User: The target is the bacterial crossover junction endodeoxyribonuclease RuvC, and the binder is an 87-residue minibinder.

Target sequence: MYTILGVDPGSATTGYGIIKEEEDNIEYIASGVIAMGRNICRYERIKVIFLDLSRIVESFSPTHFAIEDVFYSKNPKSALVLGEARGAAILAASIANVPIHEYSPREVKQAVTGSGAAHKSQVSFMLKKLLGLSEPPANTDESDALAVAICHAFRRREWEGK

Starting design: MTKHDLIAILEALLKGVKALGEPHTNWLIMAIKKAIRRYKNMKALQASDDDIQLVQEIVDLFKKFVKKVERRRARGGSDDDDDDDDN

Computed backbone of the complex, before any changes:
């Protein structure tokens, strides 16, 4: 039995999702976004992300931390801000000694839908099926974070190897 | 149509996925198993329209997967067709 924290770091918000994995089942536990106030400076955003994810790690005691890897960014300013958000999230897991795993966007889509090029709607469709939800989360950052967690669960299983 | 009919369809799909012997099928296997568990736990005998629609969606996922496998095998089993719809 494993508890997996998935994280989708973004320039404006950071999504998180928590699932429980048993031998032949995965279950939704929680999801949300780390919201930051207007007029918050870049350095305070890093602190908020770190502190909030540290609280989430403390509350849910995840056995694994999965985060989406940076694949490509054409905008240097956005890439820097994204890198800072990722770093804050990773540090929260690292300080707590939670194993950290990274997955590309293509890997996440492939694991959840069977296609590395899936549309967001196909990801949402599969989240409903895989987690038994009536509706997928309204916020896409939560959905993306849950997909990262599911990706880890499936990559760890015997058929895909680790 | 009863819940037992739905379960029988889903179990046949599960056997079909496993018999294909393809890697990277956890998404489909898990979706099928979740549905089987749902209907095994369902109290009502008669399937609703929503129940039938859910199973039909899973049948459609299976059919799309089989077509993908057949196309890949017709090309000689190249690994490059696994995943690449984004370019």

How does this design sit on the target?

Advisor: All structures and binding outcomes here come from computational prediction, not measurement. On the binder's second helix, N26, W27, M30, K34 and R37 face a surface that includes target D24 to I26, V112 to G114, L130 and F154. On the third helix, L54, E57 and L61 lie along the target helix bearing F125, M126 and K129, while K68 hydrogen-bonds to the backbone of target G114. D83, in the binder's acidic tail, pairs with target R106.

User: What does K33L do in the second helix, where the lysine only grazes target D24?

Advisor: It is expected to enhance affinity, and it becomes the best design so far. Leucine packs against D24, probably offering a steadier surface than the flexible lysine while suiting the helix.

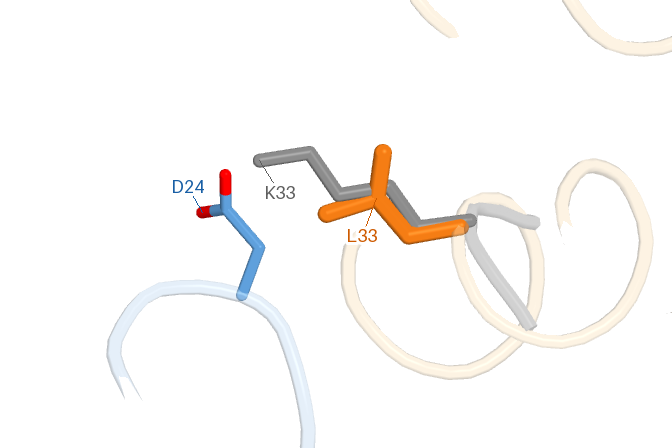
K33L beside target D24, with the old side chain gray, the new one orange and target residues blue. These views use one predicted model apiece and draw its polar contacts as dashes; the description keeps to bonds found in a majority of the models.

User: Binder M30 rests against target D24, N25, I26, L130 and F154. What about M30N?

Advisor: Predicted affinity falls sharply, and no reliable bound arrangement emerges. Asparagine is probably too short and polar for this partly hydrophobic patch. M30 stays.

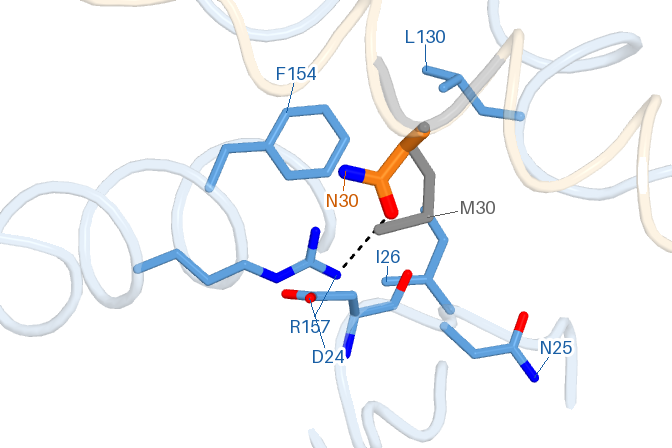
M30N with target D24, N25, I26, L130 and F154.

User: E57 lies against target F125 and K129, forming a salt bridge with the latter. How does E57M fare?

Advisor: It is expected to reduce affinity greatly, and the binder cannot be placed with confidence. Methionine has the length but no charge, which suggests the salt bridge matters. The mutation is dropped.

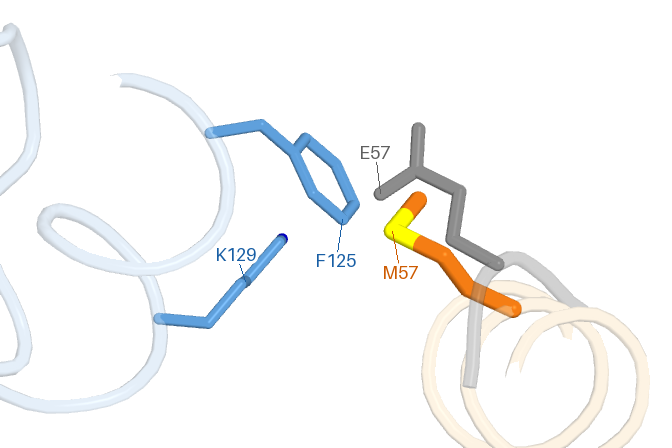
E57M near target F125 and K129.

User: Consider A31I+L33V+E57D. A31 skims target M126, K129 and L130, L33 meets target D24, and E57 pairs with K129.

Advisor: A large loss of affinity is predicted, so none is kept. I31 packs against all three neighbours, but V33 hardly reaches D24, D57 has no stable contact, and binder L61 leaves target F125 and M126. Aspartate may be too short to reach K129, though the three effects cannot be separated.

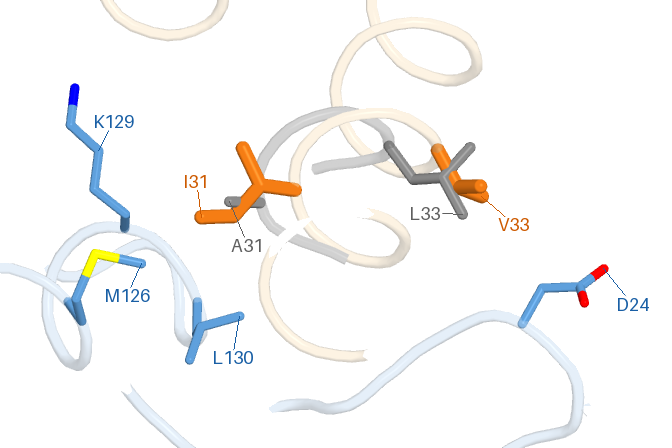
A31I and L33V with target D24, M126, K129 and L130.

User: And E57K+K68Q+D82R? Besides the salt bridge at E57, this involves K68's bond to target G114 and the tail residue D82, which brushes target R106.

Advisor: This mutant is expected to reduce affinity severely and is set aside, with no dependable model of the complex. Placing positive charges near target K129 and R106 could cause repulsion, but no single mutation can be blamed.

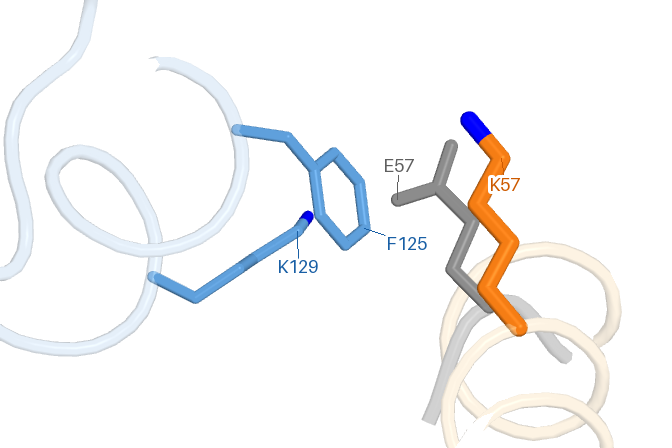
E57K with target F125 and K129.

User: In the best design so far, L54 makes only glancing contact with target K129. What happens with L54N?

Advisor: The prediction is for enhanced affinity, and N54 joins L33 in the best design so far. Asparagine hydrogen-bonds to K129, although binder M30 loses contact with target L130. A polar acceptor likely suits the lysine's charged tip better than leucine does.

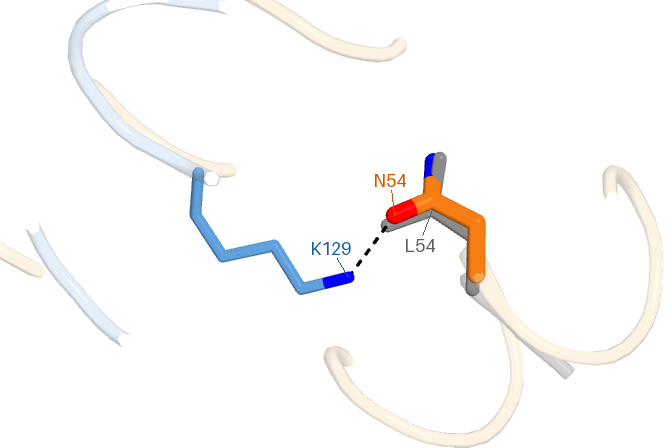
L54N next to target K129.

User: What about R37L+D83L+D84N? R37 hydrogen-bonds to target N25 and the D24 backbone, while D83 and D84 lightly touch target S115 and A117.

Advisor: Much weaker binding is expected, so the mutant is discarded. It has no trustworthy bound structure. Leucine cannot make the arginine's hydrogen bonds, a plausible cause, but the tail changes too.

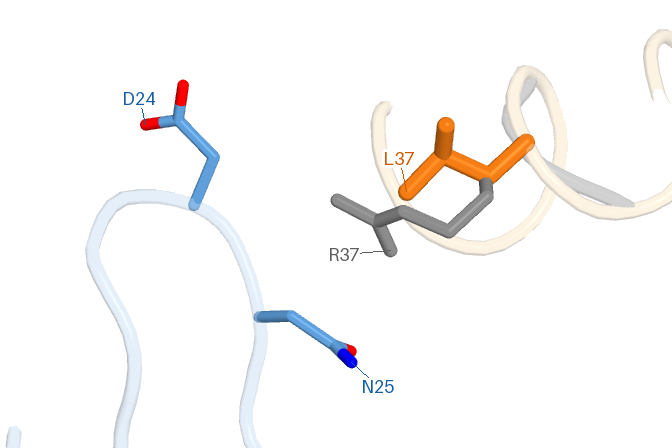
R37L, laid onto the earlier design's pose, with target D24 and N25.

User: What does E57K do alone, replacing the glutamate that meets target F125 and K129?

Advisor: By itself it is expected to reduce affinity greatly, and E57 stays. Lysine still lies against F125 but loses K129, presumably because like charges repel. Elsewhere, M30 regains target L130, while L33 and K34 lose packing contacts.

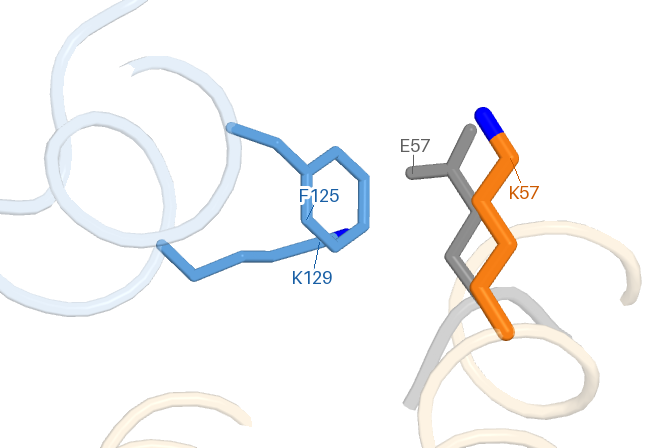
E57K beside target F125 and K129.

User: Binder W27 sits against target V112, T113, G114 and M126. How about W27L?

Advisor: Modelled affinity drops steeply, leaving no convincing placement, so tryptophan is retained. Leucine is also hydrophobic, but probably cannot cover the surface that the broad, flat indole ring spans.

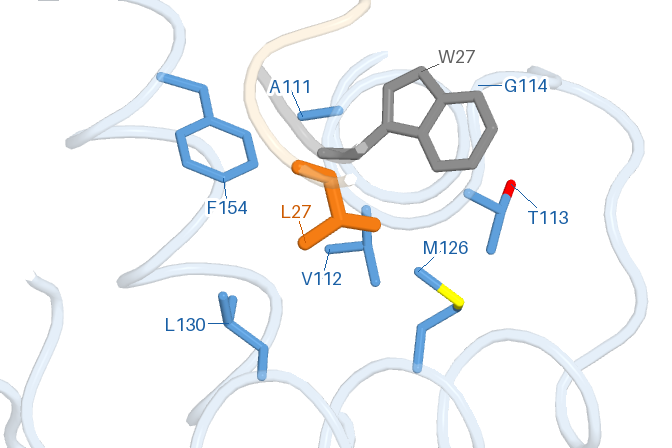
W27L with target residues including V112, T113, G114, M126 and F154.

User: Take H24R+N26H+M30F. At this point, the binder's loop residue H24 hydrogen-bonds to target E158, N26 touches target F154, and M30 meets target D24, N25 and F154.

Advisor: Together they are expected to enhance affinity, and all three enter the best design so far. R24 lies against target Q110 and E158. H26 packs against target F154 and R157 and hydrogen-bonds to the K162 backbone. F30 adds target I26 and R157 to the methionine's contacts, and binder K34 now reaches target G132. The rings may cover the area around F154 more fully, but the credit belongs to the set.

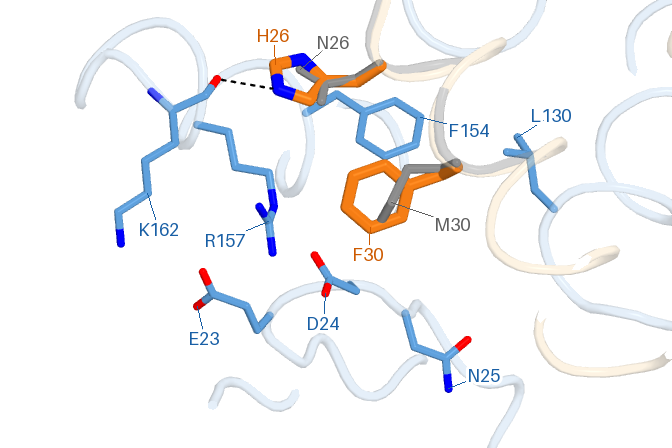
M30F and N26H with target D24, N25, F154, R157 and K162.

User: What of R24L+L33R+D82S? R24 rests on target Q110 and E158, L33 on target D24, and D82 grazes target R106 and A117.

Advisor: Affinity is expected to stay about the same, and the mutant is not adopted. L24 keeps both contacts, and S82 has no lasting partner. R33 gains a salt bridge with D24, while R37 loses its bond to that residue's backbone. These positions may be tolerant, or gains and losses may cancel.

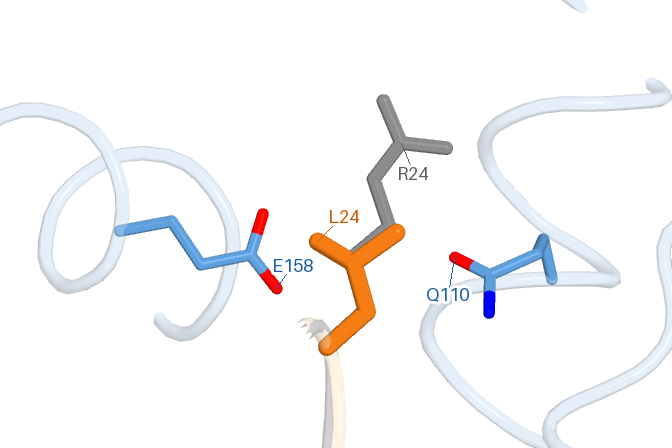
R24L with target Q110 and E158.

User: How does F30H+N54P+D80S compare? F30 covers target D24 to I26, F154 and R157, N54 bonds to target K129, and D80 has no steady partner.

Advisor: It is expected to reduce affinity substantially and is not kept. H30 retains those contacts except N25, P54 loses the hydrogen bond, and S80 remains unengaged. Proline may disturb the third helix, and histidine is more polar than phenylalanine; either could contribute.

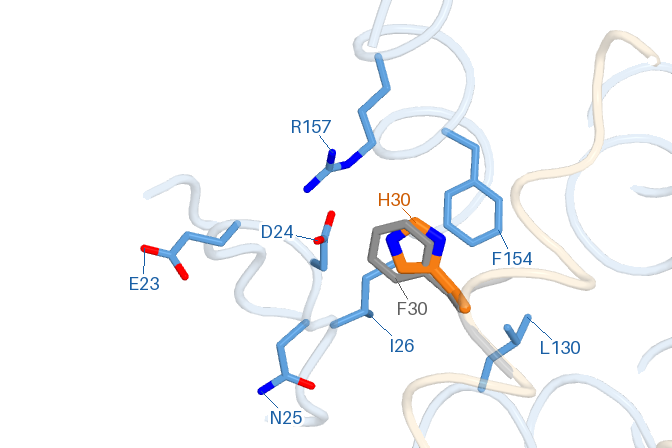
F30H with target D24, N25, I26, F154 and R157.

User: R37 now packs against target N25 and bonds to the D24 backbone. What does R37L do alone?

Advisor: The expected loss of affinity is large, with no credible docking, so arginine stays. The tail mutations are therefore not needed for such a loss. This spot seems to call for a long hydrogen-bond donor.

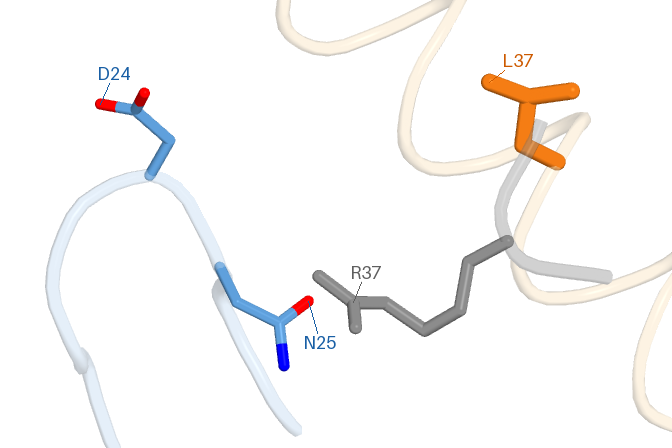
R37L near target D24 and N25.

User: And H26L, where the histidine meets target F154 and R157 and bonds to the K162 backbone?

Advisor: That is expected to reduce affinity dramatically, and the bound position becomes uncertain. Leucine has neither a flat ring nor a polar group, and either absence may matter. H26 remains.

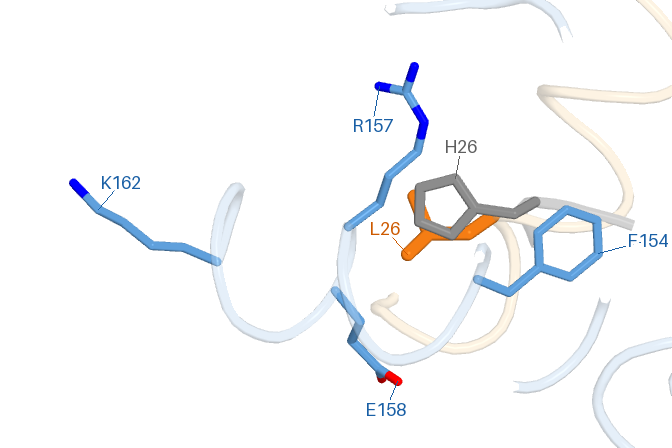
H26L with target F154, R157, E158 and K162.

User: Consider L33S+R37H+E57Y. L33 and R37 both engage target D24, R37 also meets N25, and E57 holds its contacts with target F125 and K129.

Advisor: The predictions point to far lower affinity, so all three are dropped. S33 scarcely touches D24, H37 has no steady contact, and Y57 packs against F125 and K129 without a salt bridge. Binder W27 also loses target M126, and L61 loses F125. Removing several polar interactions at once is a likely cause.

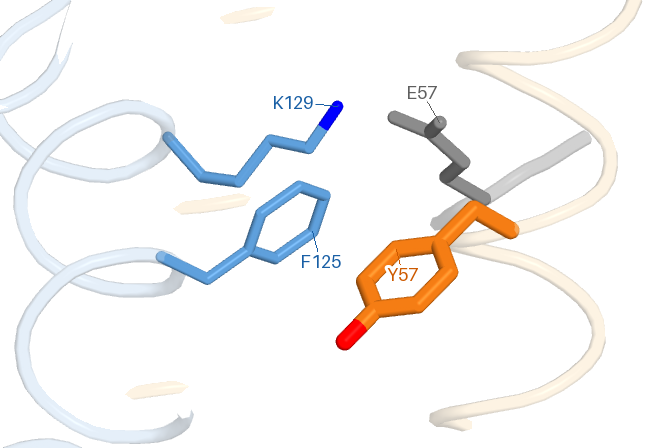
E57Y with target F125 and K129.

User: What about F30M+N54Q+L61I? F30 lies in the patch around target I26 and F154, N54 bonds to target K129, and L61 packs against target F125 and M126.

Advisor: This mutant is expected to reduce affinity, though less drastically, and is not carried forward. M30 trades target R157 for L130, Q54 loses the hydrogen bond, and I61 loses M126, while W27 gains target F154. Even similar side chains seem to fit differently here, but their individual effects are unresolved.

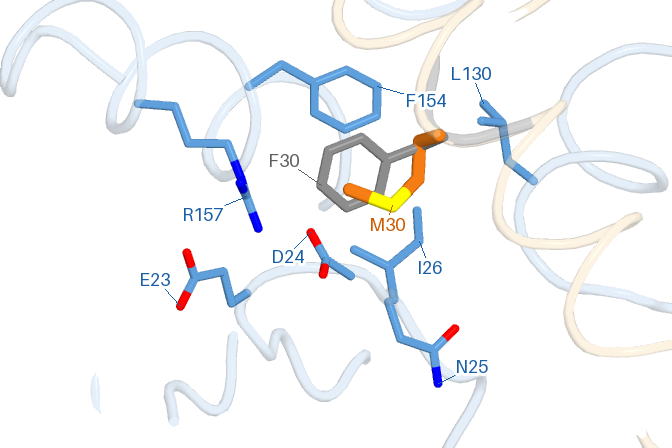
F30M with target D24, N25, I26, L130, F154 and R157.

User: In the tail, D81 only brushes target G116. What does D81F do?

Advisor: It is expected to leave affinity essentially unchanged, and D81 stays. The phenylalanine finds no stable contact, perhaps because the tail is too mobile to hold it against the target.

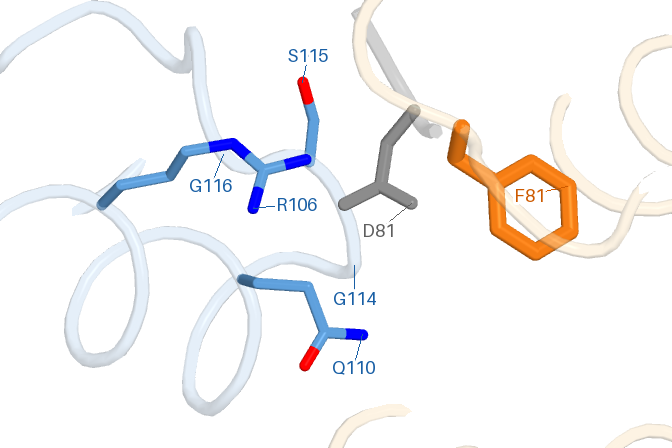
D81F with target R106, Q110, G114, S115 and G116.

User: Which design is best overall?

Advisor: It is H24R+N26H+M30F+K33L+L54N, which is expected to enhance affinity greatly over the starting design and has a confidently predicted interface.

Final design: MTKHDLIAILEALLKGVKALGEPRTHWLIFAILKAIRRYKNMKALQASDDDIQNVQEIVDLFKKFVKKVERRRARGGSDDDDDDDDN

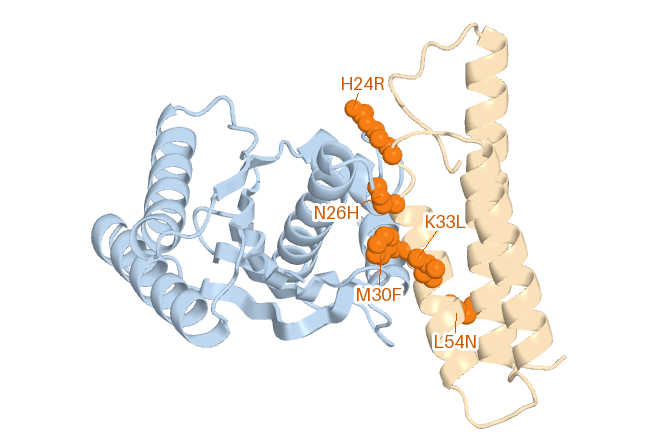
The final complex, with the target pale blue, the binder pale orange and side chains that differ from the start as orange spheres.

User: So what does this target want from a binder?

Advisor: On the binder's second helix, the predictions favor tryptophan at 27 against target V112 to G114 and M126, a large hydrophobic residue at 30 near target I26 and F154, and a polar ring at 26 beside target F154 and R157. Arginine at 37 and leucine at 33 suit the target's D24 region.

On the third helix, they favor glutamate at 57 and asparagine at 54, both engaging target K129. K34, L61 and K68 also contribute contacts, though none is tested alone. Position 24 and the tail positions 81 and 82 appear more forgiving.

The predictions argue against removing or reversing the charge at 57, putting a small polar residue at 30, or substituting leucine at 26, 27 or 37, where hydrophobicity alone does not appear to replace a ring or a hydrogen bond.